A binder for this site on [ribosomal protein bS18]-alanine N-acetyltransferase, from Desulfobulbales, faced a surface of mixed charge. Glutamates lay along the strands, with arginines, tyrosines and a few aliphatic side chains nearby. Covering charged groups strips away their water, a cost that has to be repaid through salt bridges, hydrogen bonds or close packing.

The target sequence, possibly one domain of the protein: MQKAWSDRILVKAMASNDVEAVVDLEKQVFSPWNKSLIKSELKYASSIALVVKTAGELAGWCCCRYENTEAELLKMTVAEKWRRRSVATRLLNALESRLRAMSVESLYLEVRAKNVPATTFYNQAGFTVTGRRINYYSQPNDHALILQKLLYDH

The starting design, a 69-residue minibinder: DVEAELRRLKAEYEEVLARGPLSPSEAVHFGFLARRLIRKLLPDPDYPGYDRIMAEIEALKREVERNVA

Modelled complex:
């Protein structure tokens, strides 16, 4: 396959036939979701699950729940070999577009304060810190940052 | 009102738990709502009973984690 990465990167709603690939992708992370949770979130009415496929492979996925005007990004995983290839950005942009269409106004997430790659990414994506839970995490000790992105135009 | 919302959330949790251990989806539901209450309470340290209510929300989160099927 000789096409440019941007032409081969597709963001789509996750379908049931993506479950096994998402389970396999989750094996690459510290706190993987199991198959049962992934399947149940795929079926949940007020959730959005998206996948990124490129060159016939699953490069990343995310899962979000929403209620009223608020949403929370619960999981975002990008395969190690596809990192720094705009996969996370494409997932996030597609997620935000769907949330705006549903009149969601705020997107939240929680992240370890010491997770510099993630905090740098979300800051560059327009998230700001709106709260901190001091020493919420252990092994090692770390704060939980609450990040927010406003999805409406004021 | 955060305390009223917490009271309603606790009531819903107890009703669901009475039917058996929480499904993974139910655990995500209660976690999502509990975190939303935390986000409402954190910026208001003068809220009456702040420390107690925050502790109750955190305790609910731990209980949810313990009672997943």
């Amino acid at each position: 396959m000789q096409k440019a990465w941007s032409d081969r990167i597709l963001v789509k709603a996750m379908a049931s036939n993506d479950v096994e690939a998402v389970v396999d992708l989750e094996k690459q992370v510290f706190s993987p979701w199991n198959k049962s949770l992934i399947k149940s979130e795929l079926k949940y009415a007020s959730s959005i699950a998206l996948v990124v496929k490129t060159a016939g492979e699953l490069a990343g996925w995310c899962c979000c729940r929403y209620e009223n005007t608020e949403a929370e990004l619960l999981k975002m995983t990008v395969a190690e070999k596809w990192r720094r290839r705009s996969v996370a950005t494409r997932l996030l942009n597609a997620l935000e577009s769907r949330l705006r269409a549903m009149s969601v106004e705020s997107l939240y997430l929680e992240v370890r304060a010491k997770n510099v790659p993630a905090t740098t990414f979300y800051n560059q994506a327009g998230f700001t810190v709106t709260g901190r839970r001091i020493n919420y995490y252990s092994q090692p000790n770390d704060h939980a940052l609450i990040l927010q992105k406003l999805l409406y135009d004021h | 009102d955060v305390e009223a919302e917490l009271r309603r959330l606790k009531a819903e949790y107890e009703e669901v738990l009475a039917r058996g251990p929480l499904s993974p989806s139910e655990a995500v539901h209660f976690g999502f709502l509990a975190r939303r209450l935390i986000r409402k309470l954190l910026p208001d340290p003068d809220y009456p009973g702040y420390d107690r209510i925050m502790a109750e929300i955190e305790a609910l989160k731990r209980e949810v984690e313990r009672n997943v099927a």

Structures and binding changes alike were computed rather than measured, with outcomes reflecting how a structure prediction model scored each variant's interface. Every replacement was made in the binder, on the running best of the time.

At the start, the binder's second helix supplied most of the contacts, through Pro24, Ser25, Val28, Phe32, Arg35, Ile38 and Arg39. Glu58 and Lys61 reached the target from the third helix.

## Candidate 1: position 61

Lys61→Arg left the modelled interface about level with the start. The lysine had hydrogen-bonded to target Tyr136 while sitting near the like charge of target Arg133. Arginine packed against the tyrosine instead but kept the positive charge, so any repulsion presumably remained. It was not carried forward.

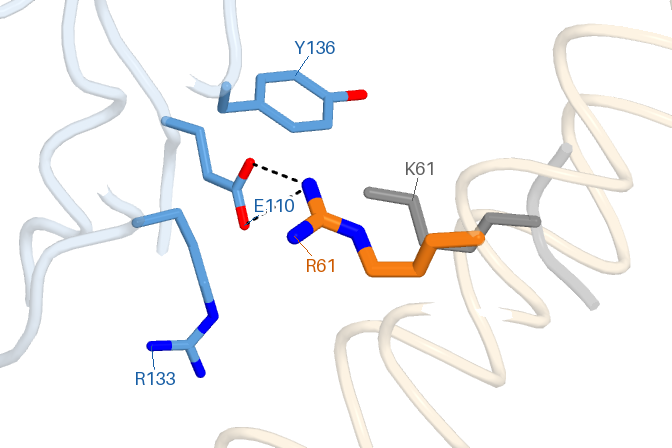
Lys61→Arg near target Glu110, Arg133 and Tyr136, with the old side chain gray, the new one orange and target residues blue. Dashes in these pictures mark polar contacts in a single prediction; the text counts only contacts that most of the models share.

## Candidate 2: position 35

Arg35→Trp was predicted to weaken binding greatly. The arginine had formed a salt bridge with target Glu72 and lain against target Glu110. With tryptophan, the model could not place the binder reliably. A bulky, neutral ring was probably a poor partner for two carboxylates.

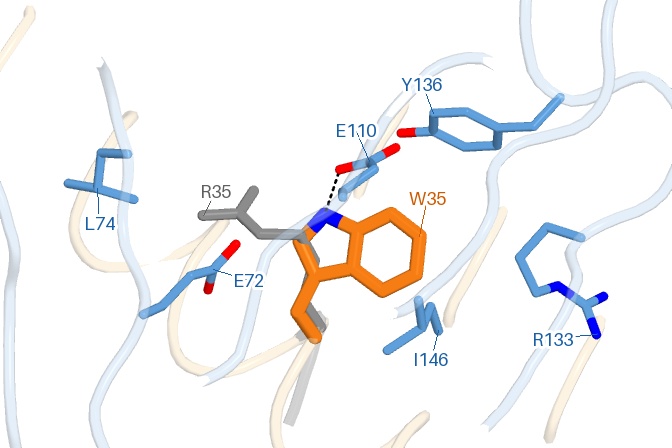
Arg35→Trp with target Glu72, Leu74, Glu110 and Arg133.

## Candidate 3: positions 32 and 39

With Phe32→Leu and Arg39→Ala, the modelled interface deteriorated sharply. Phe32 had covered target Arg65, Tyr66, Glu67 and Glu72, while Arg39 had paired with target Glu70 and Glu72 and rested on Tyr108 and Ile146. No dependable binding geometry emerged. Losing the broad ring, the charge or both could have been responsible.

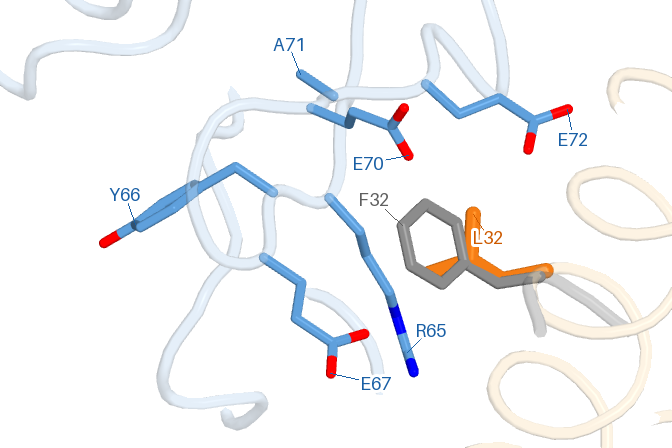
Phe32→Leu with target Arg65, Tyr66, Glu67 and Glu72.

## Candidate 4: positions 33 and 39

Leu33→Val with Arg39→Tyr was inferior by the score. Leu33 had only grazed target Glu67, and valine made no lasting contact. Tyrosine preserved the packing on target Tyr108 and Ile146, but offered hydrogen bonds to target Glu72 and Glu110 in place of the salt bridges. That suggested charge mattered here, although the valine may have contributed.

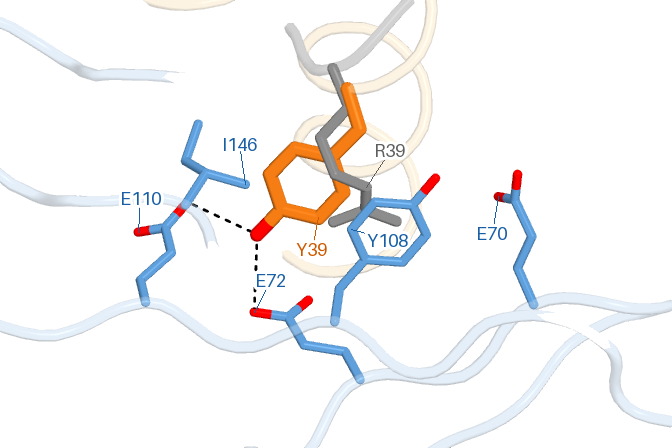
Arg39→Tyr among target Glu70, Glu72, Tyr108, Glu110 and Ile146.

## Candidate 5: position 28

Val28→Ala was predicted to weaken binding. Valine had packed against target Glu41 and Arg65, whereas alanine hardly reached the arginine. Binder Arg35 also lost its contact with target Glu110. A lone methyl group seemed too small to keep this stretch of helix well seated.

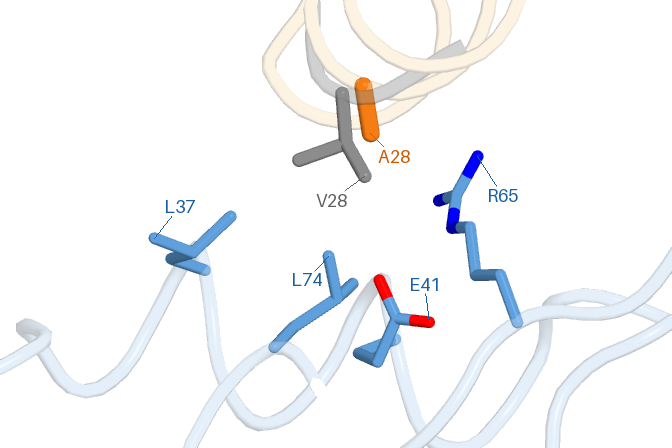
Val28→Ala near target Leu37, Glu41, Arg65 and Leu74.

## Candidate 6: positions 28 and 39

Combining Val28→Leu and Arg39→Lys gave a far inferior score. The model found no convincing arrangement, leaving the former contacts with target Glu41, Arg65, Glu70 and Glu72 in doubt. Lysine keeps the charge but lacks arginine's broad guanidinium group, which can span two carboxylates. Crowding by the longer leucine was also possible.

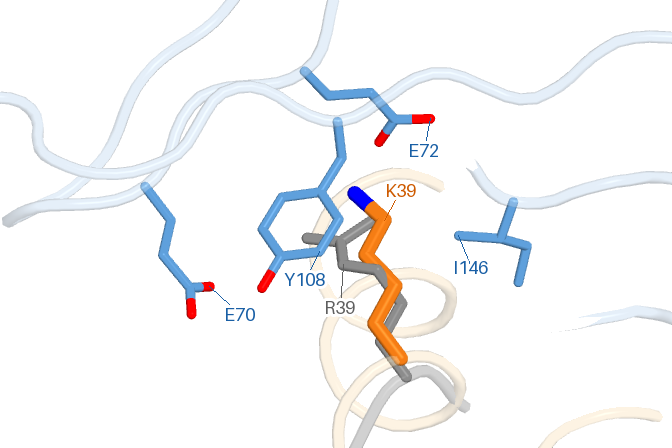
Arg39→Lys with target Glu70, Glu72, Tyr108 and Ile146.

## Candidate 7: positions 39 and 58

The modelled interface deteriorated badly after Arg39→Glu and Glu58→Asp. The first put a negative charge where target Glu70 and Glu72 had met a positive one, and the second shortened the salt-bridge partner of target Arg133. The binder's placement became uncertain. Repulsion was a likely cause, but the effects could not be separated.

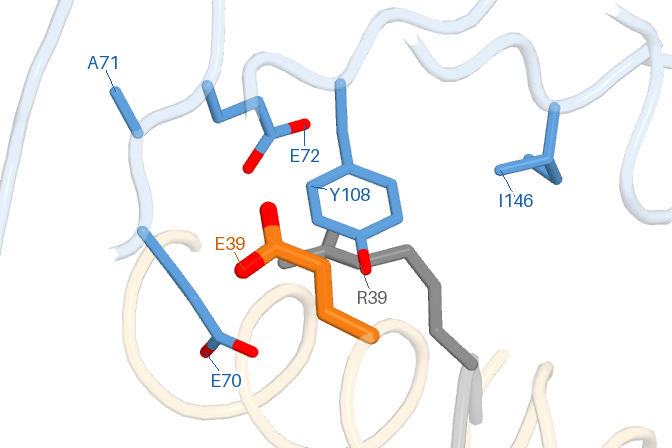
Arg39→Glu with target Glu70, Glu72, Tyr108 and Ile146.

## Candidate 8: positions 29 and 53

His29→Tyr and Ile53→Val were together predicted to weaken binding. His29 had only brushed target Tyr44 and Arg65, and Ile53, in the third helix, had no persistent target contact. The variant could not be positioned with confidence, and those sparse contacts did not explain why.

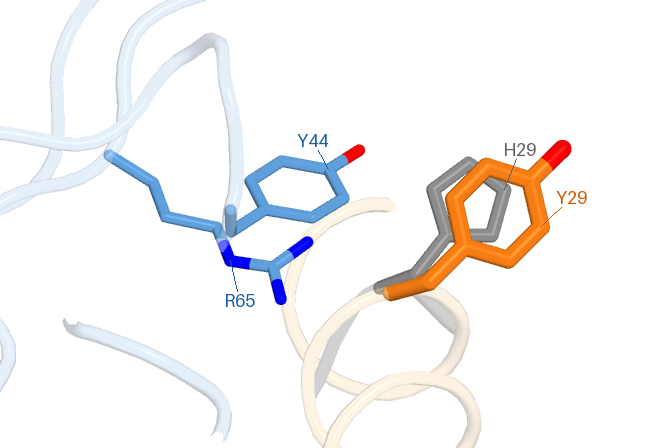
His29→Tyr beside target Tyr44 and Arg65.

## Candidate 9: positions 28 and 61

Val28→Asn plus Lys61→Phe scored much like the running best. Asparagine hydrogen-bonded to target Glu41 and packed on Leu37, replacing valine's packing on Glu41 and Arg65. Phenylalanine removed the like charge and lay against target Arg133 and Tyr136, without lysine's hydrogen bond. Either both were tolerated or their effects cancelled, and neither was kept.

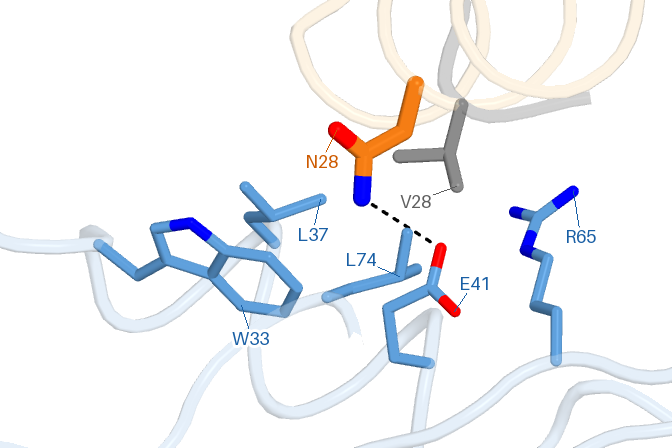
Val28→Asn among target Trp33, Leu37, Glu41 and Arg65.

## Candidate 10: positions 28 and 61

Pairing Val28→Ala with Lys61→Arg was predicted to weaken binding severely, and the model settled on no trustworthy complex. Separately, alanine had thinned the packing on target Glu41 and Arg65, and arginine had made little difference. Those contacts did not account for the steeper combined loss. The starting design remained the running best.

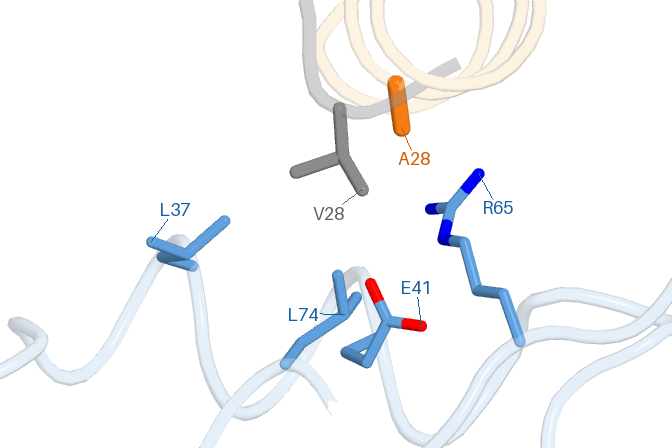
Val28→Ala with target Leu37, Glu41, Arg65 and Leu74.

## Candidate 11: positions 25 and 40

With Ser25→Gly and Lys40→Arg, the modelled interface improved. Glycine gave up serine's side-chain hydrogen bond to target Arg65, kept the backbone one and added another to target Ser40, perhaps by allowing a closer approach. Binder Arg40 formed a salt bridge with target Glu70, where lysine had made no stable contact. Either could explain the gain, and both entered the running best.

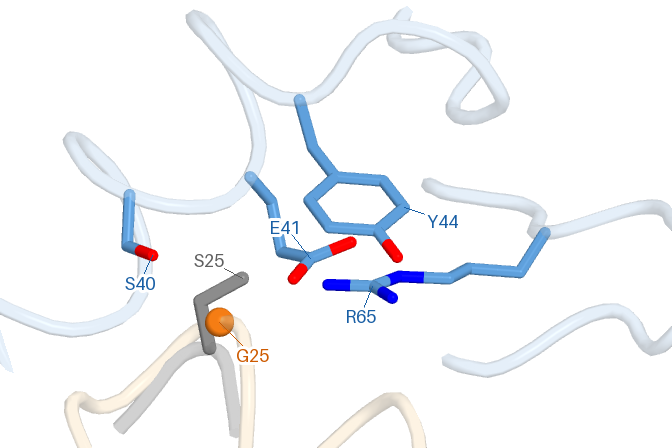
Ser25→Gly near target Ser40, Glu41, Tyr44 and Arg65.

## Candidate 12: positions 39 and 40

Arg39→Lys together with Arg40→Lys was far inferior by the score. Both arginines had engaged target Glu70, and Arg39 had also bridged to target Glu72. Although net charge was unchanged, the model lost a clear placement for the binder. Arginine's reach and hydrogen-bonding geometry apparently mattered at one or both positions.

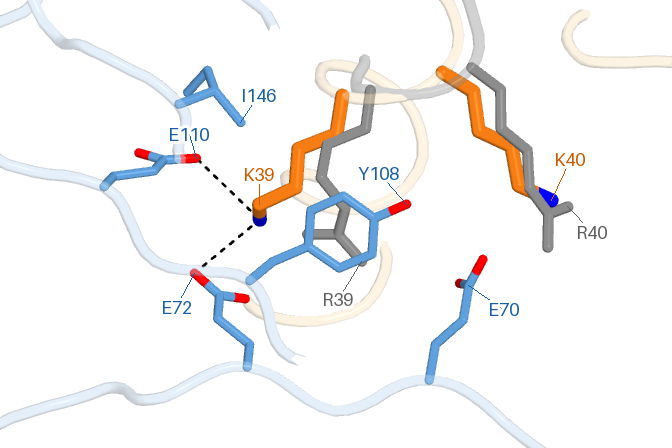
Arg39→Lys and Arg40→Lys with target Glu70, Glu72, Tyr108 and Ile146.

## Candidate 13: positions 25 and 61

Predicted binding was essentially unchanged by Gly25→Leu and Lys61→Glu. Leucine packed on target Ser40 and Tyr44 in place of glycine's backbone hydrogen bonds, and binder Val28 lost contact with target Glu41. Glutamate turned the like-charge pairing with target Arg133 into a salt bridge. Gains and losses may have balanced, and the running best stood.

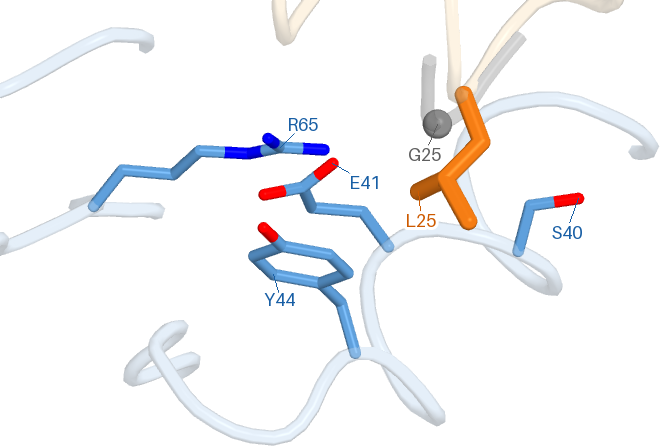
Gly25→Leu near target Ser40, Glu41, Tyr44 and Arg65.

## Candidate 14: positions 36 and 40

The modelled interface deteriorated with Arg36→Lys and Arg40→Leu. In the running best, Arg36 formed a salt bridge with target Glu67 and packed on Glu70, and lysine retained both interactions. Leucine, however, lost the bridge from position 40 to target Glu70. That was the more visible cause, though neither replacement was tested alone.

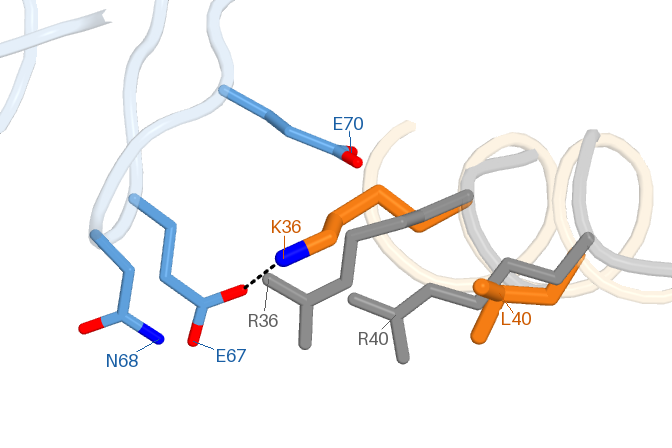
Arg36→Lys and Arg40→Leu with target Glu67, Asn68 and Glu70.

## Candidate 15: positions 42 and 58

Leu42→Glu with Glu58→Ala was predicted to weaken binding substantially. Leu42 had lightly touched target Gly131, Arg132, Arg133 and Ile146, and Glu58 had paired with Arg133. No reliable complex was predicted. Removing that salt bridge, or putting a carboxylate in a partly nonpolar spot, could have done the damage.

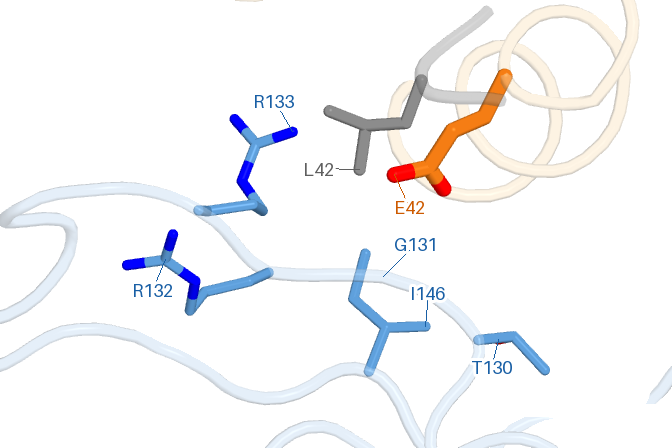
Leu42→Glu beside target Gly131, Arg132, Arg133 and Ile146.

## Candidate 16: positions 36 and 58

By the score, Arg36→His plus Glu58→Ala was far inferior. Histidine packed along target Glu67, Asn68 and Glu70 and hydrogen-bonded to the last two, while binder Leu33 gained contact with Glu67. But the salt bridges to target Glu67 and Arg133 disappeared, as did binder Ile38's packing on Arg133. The new neutral contacts apparently could not compensate.

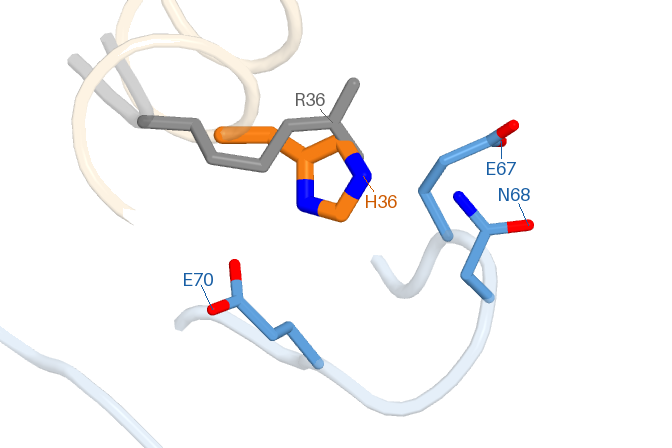
Arg36→His with target Glu67, Asn68 and Glu70.

## Candidate 17: position 29

His29→Gln was predicted to strengthen binding. Where histidine had made only glancing contact, glutamine packed on target Tyr44 and hydrogen-bonded to Arg65 and Glu67. Its flexible amide both donates and accepts hydrogen bonds, which probably suited these oppositely charged neighbors. Binder Val28 shifted from target Glu41 to Trp33, and binder Gly25 lost its bond to target Ser40. This became the running best.

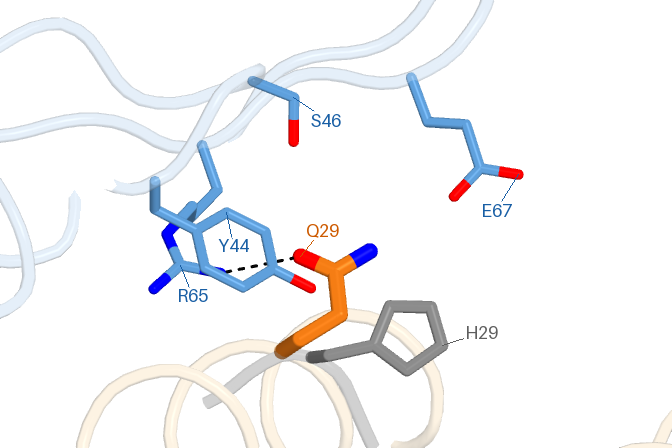
His29→Gln among target Tyr44, Ser46, Arg65 and Glu67.

## Candidate 18: position 36

After Arg36→Tyr, the modelled interface deteriorated markedly. Tyrosine packed on target Glu67 and Glu70 and hydrogen-bonded to Asn68, but could not form the salt bridge. Binder Val28, Gln29 and Phe32 also lost interactions with target Trp33, Glu67 and Ala71, respectively. This single replacement suggested that a flexible cation here helped seat the neighboring helical turns.

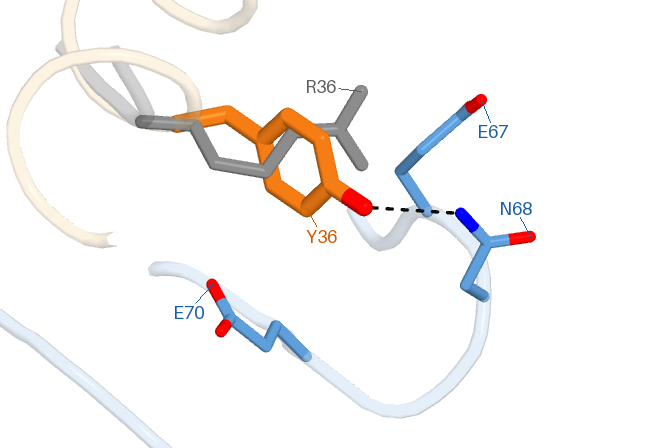
Arg36→Tyr with target Glu67, Asn68 and Glu70.

## Candidate 19: positions 23 and 61

Ser23→Pro with Lys61→Ile was superior by the score. Neither residue at loop position 23 held a target contact, though proline may have stiffened the approach to the second helix. Isoleucine removed the like charge near target Arg133, touching it and Tyr136 only lightly. Binder Glu65 took over hydrogen bonding to Tyr136, while binder Gln29 lost its bond to target Glu67. Both replacements were kept, their separate contributions unknown.

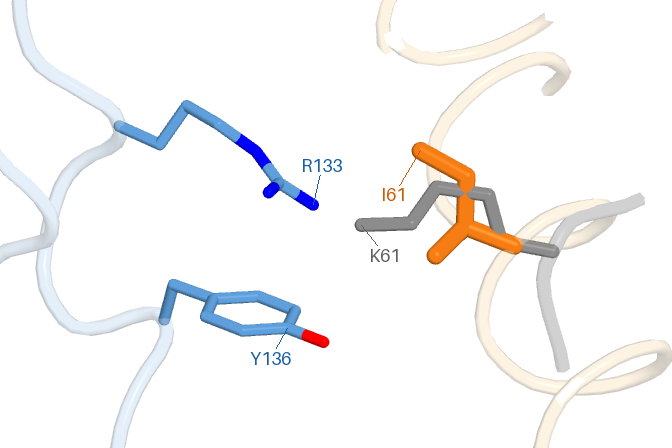
Lys61→Ile beside target Arg133 and Tyr136.

Candidate 19 was the overall best, carrying Ser23→Pro, Ser25→Gly, His29→Gln, Lys40→Arg and Lys61→Ile. It was far superior to the start by the score, and its interface was confidently predicted.

The final sequence: DVEAELRRLKAEYEEVLARGPLPPGEAVQFGFLARRLIRRLLPDPDYPGYDRIMAEIEALIREVERNVA

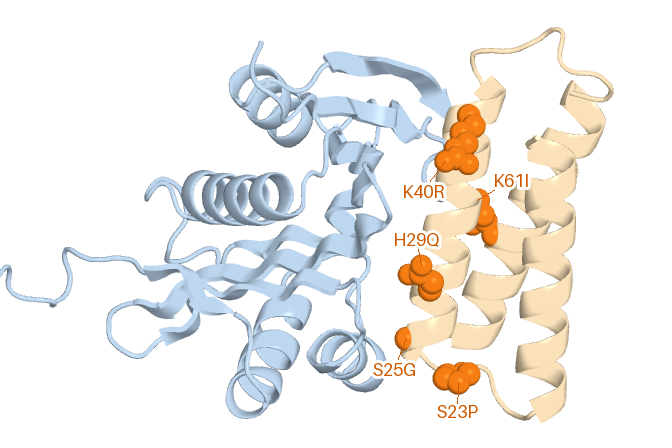
The final complex, with the target pale blue, the binder pale orange and side chains that differ from the start as orange spheres.

For this target, the predictions favored a helix presenting arginines to the acidic strands: binder Arg35 to target Glu72, Arg36 to Glu67, and Arg39 to Glu70 and Glu72. Binder Arg40 arrived with a gain, although its salt bridge was not among the final contacts. On the third helix, binder Glu58 answered target Arg133, and every candidate replacing it scored far lower, always alongside another change.

Around those charges, the favored binder had a broad aromatic ring at 32, a medium-sized side chain at 28 and a flexible amide at 29 facing target Tyr44 and Arg65. Its Gly25 offered a backbone hydrogen bond to target Arg65, and its Pro24, Ile38 and Val68 added packing. Position 61 accepted varied chemistry, with the best design neutral there.

The predictions argued against trading the arginines at 35, 36 and 39 for rings, shrinking position 28 to alanine, or assuming that lysine could stand in for Arg39. Extra packing and neutral hydrogen bonds did not make up for losing the salt bridges from binder positions 36 and 39.